# Reading a nanobody interface, swap by swap

The target is a bacterial HicB-like antitoxin domain-containing protein.

Target sequence: MKIEYPAIFDPADEGGYTITFSDFPEAISEGDTIEEANYNAIEVLDLTLKSRMEDNEIIPLPHSESGGNVHMIAPDVNIQAALLVKLNRGDRKFSDLARTLGTSWPAVSRLEDPKHWPSLRQLDKIAAALGKRLVLSLE

Starting nanobody, numbered sequentially rather than by an antibody scheme: QLQLVESGGGLVQAGGSMRLSCAASGFSLKKYSGWHRQAPGKQRELVAKILLDVAIYDDSVKGRFTISRDNTKNTVYLQMNSLKVEDTAVYYCAAEVRVGGILDRYWGQGTQVTVSS

Every structure and binding outcome here is a computational prediction, and none is an experimental measurement.

## 1. K31Y

Would K31Y, in the binder's CDR1, count as an affinity-maturing swap?

Result: No, predicted affinity stays about flat. Lysine rests against target E43 and forms a salt bridge with it, whereas tyrosine only grazes target L47. Binder L103 also loses its contact with target D46. The salt bridge appears dispensable, and the starting design remains our reference, the best design so far.

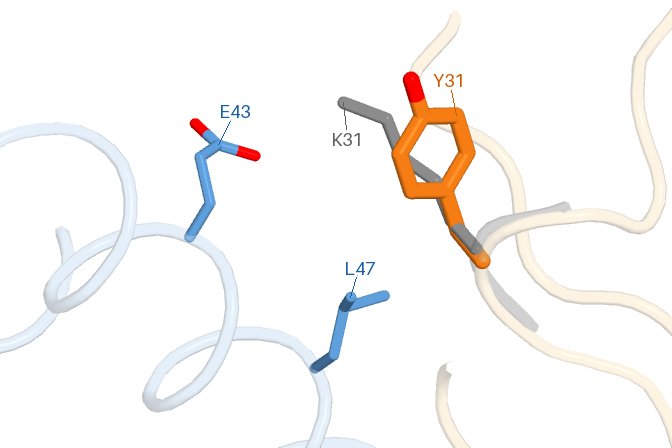
K31Y beside target E43 and L47, with the old side chain gray, the new one orange and target residues blue. In every panel, a dashed line is a polar contact in that particular model; the text counts only contacts that most of the models share.

## 2. L51W

What is the expected effect of L51W, in CDR2, on binding?

Result: It is expected to diminish binding, so the reference stands. Leucine sits against L47 and T48 on a target helix. Tryptophan keeps both and reaches target E26 and S51, while binder Y32 and E96 gain contact with L47. However, binder H36 loses its hydrogen bond to target D55, and binder L52 leaves target V44. The bulky ring may win its contacts at its neighbors' expense.

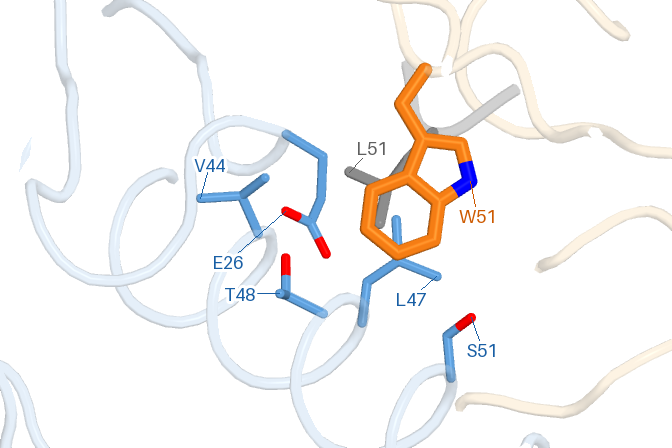
L51W among target E26, V44, L47, T48 and S51.

## 3. L51K

Does L51K make the binder–target association less stable?

Result: Yes, the modelled association becomes far less stable, and we keep the reference. No reliable bound arrangement emerges, so we cannot inspect the lysine's contacts. A plausible reading is that burying a charge where leucine meets target L47 and T48 is costly.

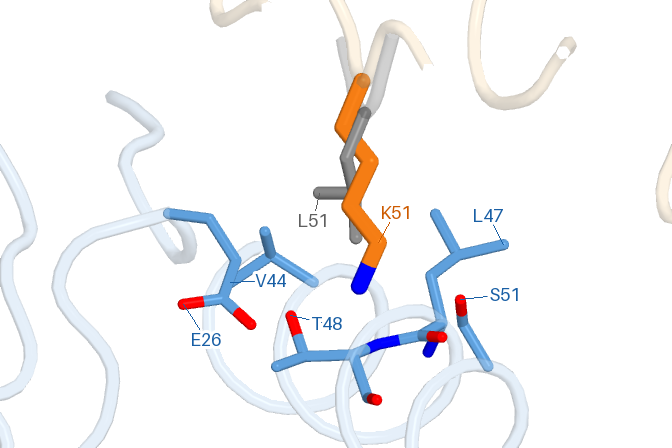
L51K laid onto the earlier design's pose, near target L47, T48 and S51.

## 4. G100N + D104E

Which word fits binding after G100N + D104E in CDR3: stronger or weaker?

Result: Stronger, as predicted, and both swaps enter the reference. Neither glycine nor asparagine at binder position 100 touches the target consistently, and either acid at 104 merely brushes target K50 and K115. Elsewhere, binder K31 shifts its packing from target E43 to L47. These contacts do not explain the gain, and this candidate cannot separate the two swaps.

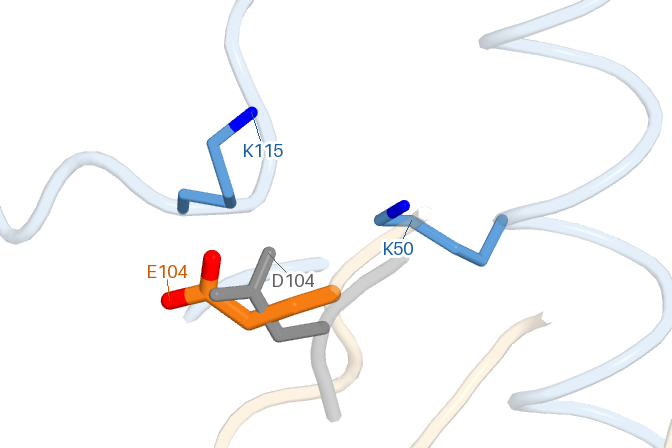
D104E beside target K50 and K115.

## 5. L51P + R98F

Does a candidate with L51P in CDR2 and R98F in CDR3 bind less or more avidly than the reference?

Result: Far less avidly, by prediction, and neither swap is kept. In the reference, L51 covers target L47 and T48, while R98 forms salt bridges with target E43, D46 and D76. The candidate cannot be placed on the target with confidence. Proline may distort CDR2, and phenylalanine has no charge to offer the acids, but we cannot apportion the damage.

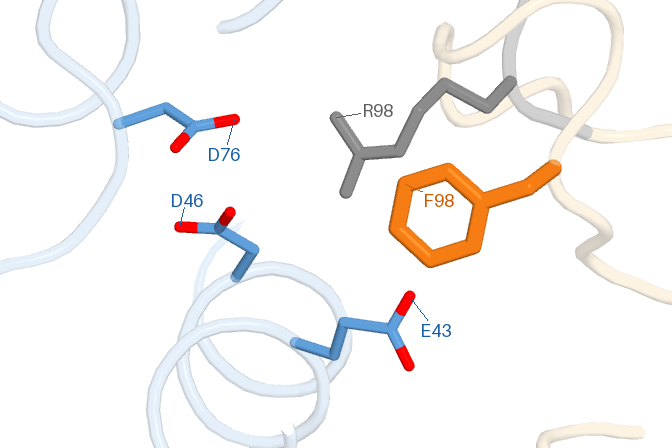
R98F with target E43, D46 and D76.

## 6. Y32P + I102P

What is your best estimate: does Y32P + I102P strengthen, weaken or preserve binding?

Result: It weakens binding greatly, by the computed estimate, and the reference holds. Before the swaps, Y32 in CDR1 lies against target S51, and I102 in CDR3 against target W117. Afterwards, no trustworthy binding geometry is found. Proline restricts the backbone and removes an amide hydrogen, so either loop could lose its shape along with its contact.

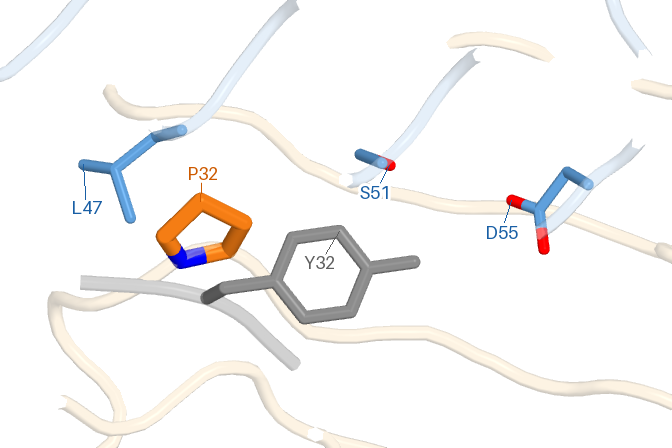
Y32P near target L47, S51 and D55.

## 7. I56V + I102V

Would you call I56V + I102V an affinity-maturing change?

Result: Yes, it matures predicted affinity, and this candidate becomes the reference. Each swap trims one carbon from a branched, nonpolar side chain. V56 in CDR2 still meets target E26, and V102 in CDR3 still meets target W117, while binder K49 loses its salt bridge to target D55. A smaller side chain may fit more comfortably at one or both sites, though the contacts show no clear cause.

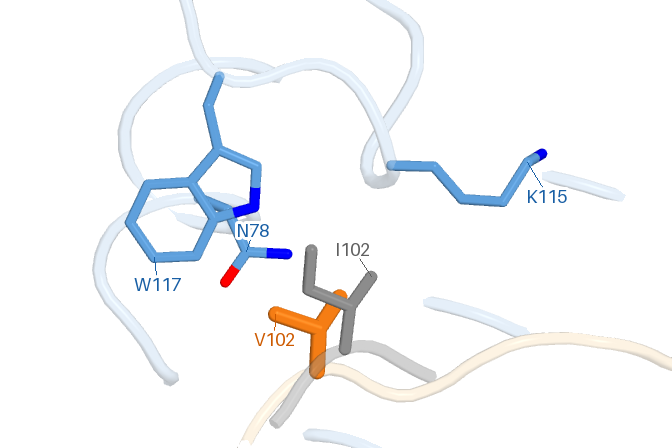
I102V beside target N78, K115 and W117.

## 8. K31E + V54Y

What should we expect K31E + V54Y to do to binding?

Result: The pair is expected to diminish binding, and we leave it behind. In CDR1, glutamate touches target L47 but replaces the salt bridge to target E43 with a close approach of like charges. In CDR2, tyrosine keeps valine's contacts with target E26 and I28 and adds P25. Binder K49 also regains its bridge to target D55. Repulsion could explain why this candidate suffers when K31Y does not, but the bulk of Y54 may also matter.

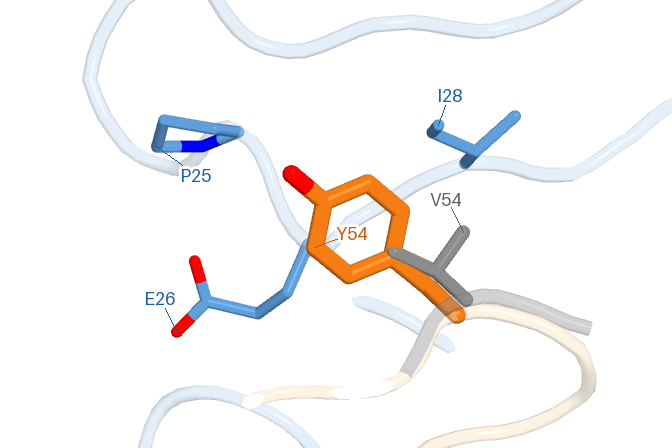
V54Y with target P25, E26 and I28.

## 9. L52G

Is the association less stable with L52G in CDR2?

Result: Yes, it is predicted to be much less stable, so leucine stays. Leucine contacts target V44, whereas glycine makes no lasting contact. Binder V102 also loses target W117, although binder E96 gains target L47. Removing the side chain altogether may leave a gap and loosen the loop, with effects that spread across the interface.

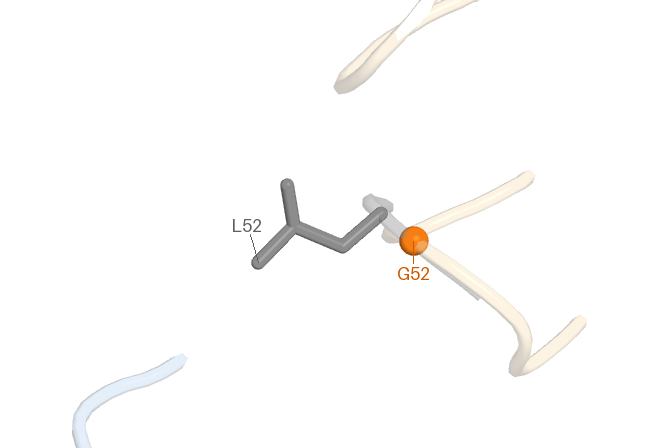
L52G with the old binder laid onto the new pose and no target residue close enough to draw.

## 10. L52E + V102I

Stronger or weaker: which describes binding with L52E + V102I?

Result: Neither; predicted binding is about equal, and the reference is unchanged. Glutamate trades leucine's contact with target V44 for a hydrogen bond to S29 on a target strand, and isoleucine keeps the contact with target W117. Binder L51 gains target E26 and binder E96 gains target L47, while binder K31 loses its salt bridge. Compared with glycine, this suggests that position 52 can use a polar side chain that finds a partner, though the two swaps could offset each other.

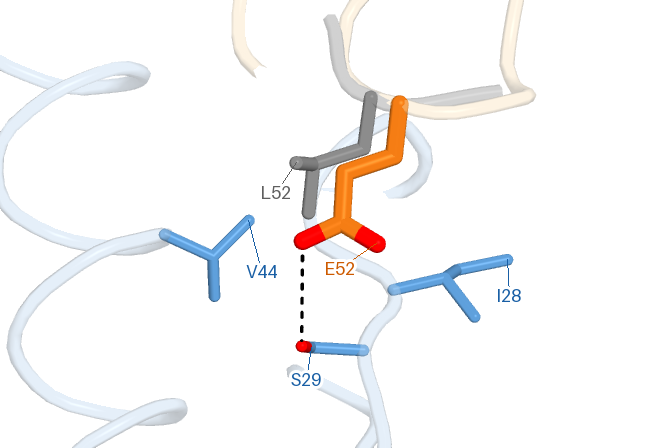
L52E near target I28, S29 and V44.

## 11. K31H + K49H

Would you say K31H + K49H binds less or more avidly than the reference?

Result: Much less avidly, as modelled, so both lysines remain. Binder H31 touches target L47 instead of pairing with E43. In CDR2, H49 only skims target S51, losing lysine's hydrogen bond there and its salt bridge to target E57. New contacts from binder L52 to target L47, and from CDR3 to target K115, do not compensate. Histidine is shorter and mostly uncharged. Since position 31 tolerates tyrosine, position 49 is the likelier cause, though it is not tested alone.

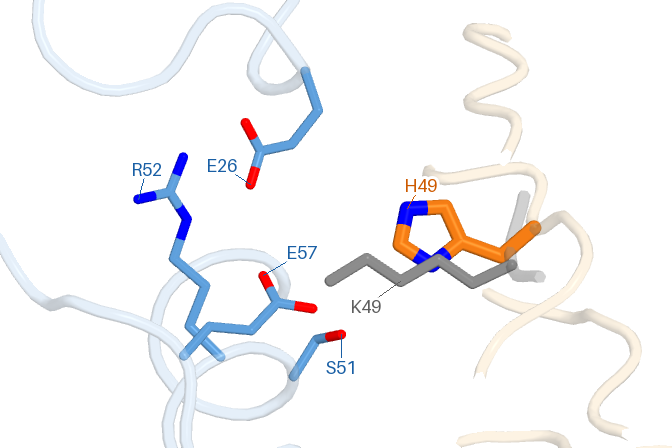
K49H among target E26, S51, R52 and E57.

## 12. K49Q + L103Q

By your estimate, does K49Q + L103Q strengthen, weaken or preserve binding?

Result: It sharply weakens computed binding, and the reference stays. Binder K49 ordinarily engages target S51 and E57, while L103 in CDR3 lies across target D46, L47 and K50. With the glutamines, no convincing complex emerges. Losing a positive charge, losing a nonpolar surface, or both could be responsible.

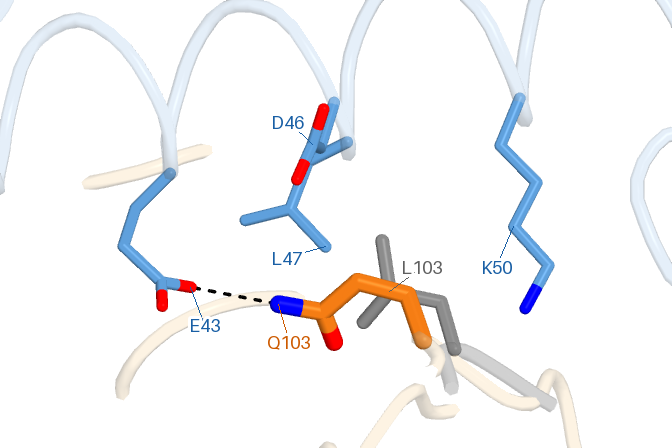
L103Q with target E43, D46, L47 and K50.

## 13. E104D

Does E104D, which restores the starting residue in CDR3, mature affinity?

Result: No, predicted affinity stays essentially flat, and the reference keeps E104. Glutamate makes glancing contact with target K50, and aspartate does so with K50 and K115. The acid's length seems unimportant, which points indirectly to G100N as the source of the gain in candidate 4.

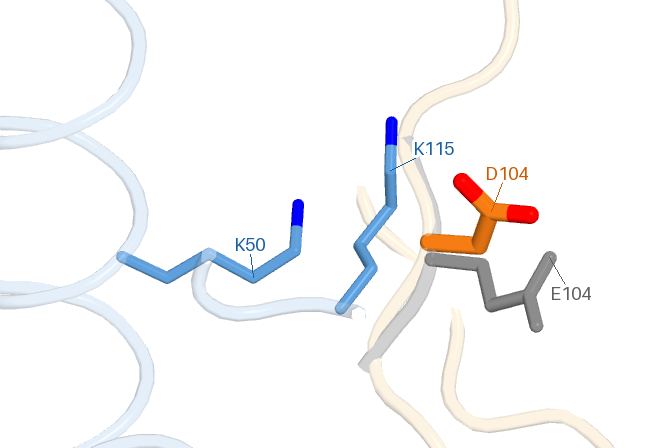
E104D beside target K50 and K115.

## 14. L103H

What effect on binding do you expect from L103H in CDR3?

Result: It is expected to diminish binding greatly, so we retain leucine. Histidine still touches target L47 and K50, and adds a backbone hydrogen bond with K50, but gives up D46. Binder R98 loses its salt bridge to that same aspartate, and binder Y32 leaves target S51. Gains elsewhere, including a bridge from binder K49 to target D55, do not rescue it. A polar ring probably fits this stretch of helix less well than leucine does.

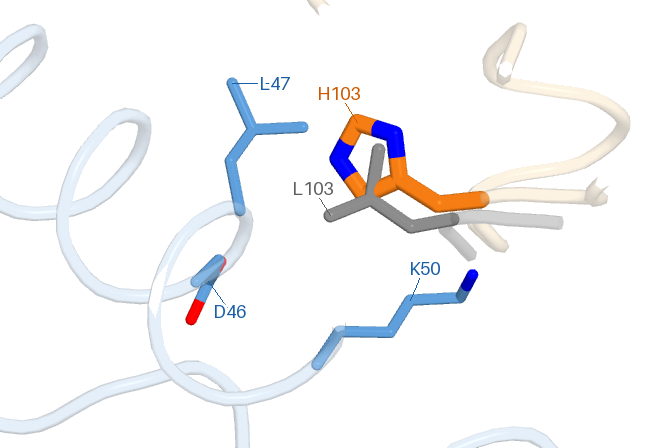
L103H against target D46, L47 and K50.

## 15. E96M

Does E96M, in CDR3, destabilize the association?

Result: No, the modelled association becomes more stable, and M96 joins the reference. Glutamate contacts target K50 and forms a salt bridge with it. Methionine gives up the bridge but nestles against target L47, K50 and S51, while binder L103 gains a backbone hydrogen bond with K50. A flexible, nonpolar chain plausibly covers this helix face without the cost of stripping water from a charge.

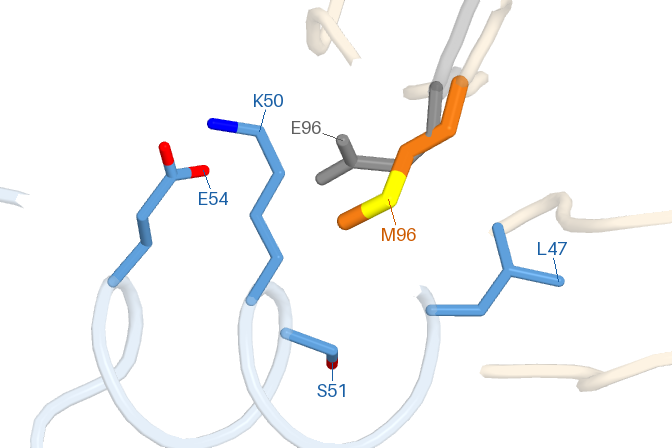
E96M beside target L47, K50, S51 and E54.

## 16. E104Y + R105N

Which word would you pick for binding with E104Y + R105N in CDR3: stronger or weaker?

Result: Weaker, by a large predicted margin, and neither swap is carried forward. Tyrosine settles against target K115, where glutamate only brushes K50. Asparagine forms hydrogen bonds to target K50 and E54 but forfeits arginine's salt bridges to E54 and D55. Binder framework residue L46 gains target D55, and binder K31 loses its packing against target E43. The missing salt bridges are a reasonable suspect, although the swaps are not separated.

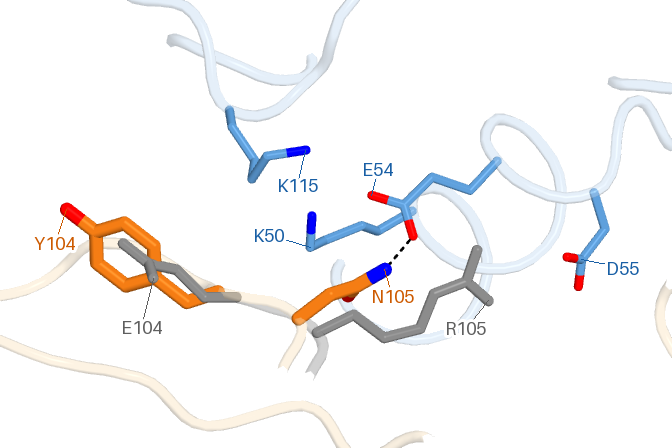
R105N and E104Y with target K50, E54, D55 and K115.

## 17. K49N + L52I

With K49N + L52I in CDR2, does the nanobody bind less or more avidly than the reference?

Result: Far less avidly, according to the prediction, and the reference stands. The binder sits differently on the target. Asparagine forms a hydrogen bond to the backbone of target P25 in place of lysine's links to S51 and E57. Isoleucine scarcely reaches target E30, whereas leucine contacts S29 and V44. Either the lost charge and reach at 49 or the altered branching at 52 could prompt the shift.

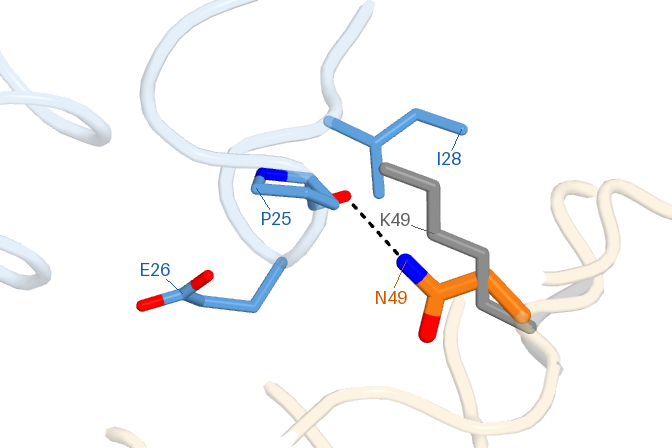
K49N near target P25, E26 and I28, with the old binder laid onto the new pose.

## What does this target want from a binder?

The best design overall is candidate 15, which carries I56V + E96M + G100N + I102V + D104E and is predicted to bind far better than the start, with a confidently modelled interface.

Final sequence: QLQLVESGGGLVQAGGSMRLSCAASGFSLKKYSGWHRQAPGKQRELVAKILLDVAVYDDSVKGRFTISRDNTKNTVYLQMNSLKVEDTAVYYCAAMVRVNGVLERYWGQGTQVTVSS

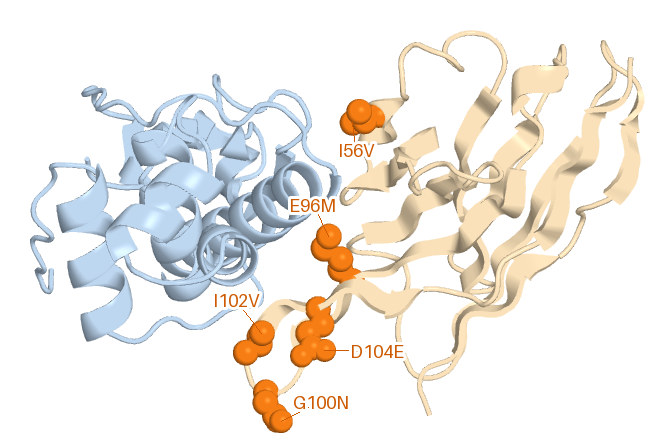
The final complex, with the target pale blue, the binder pale orange and side chains that differ from the start as orange spheres.

The predictions favor a nonpolar center against the target helix around L47, supplied by binder L51, M96 and L103, with Y32 alongside on target S51. Binder L52 covers target S29 and V44, and compact valines serve at 54 and 56 near target E26 and at 102 against target W117.

Around that center, they favor long, positive side chains facing the target's acids: binder K49 toward E57, R98 toward D46 and D76, and R105 toward E54 and D55. The evidence for these charges and for the valines comes from paired swaps. Binder framework H36 adds a hydrogen bond to target D55, while binder positions 31 and 104 allow some variation.

The predictions argue against bulk or charge at binder position 51, glycine at 52 and polar replacements at 103. Less directly, they discourage prolines in the contacting loops, an acid facing target E43, and removing the positive charges at binder positions 49, 98 and 105.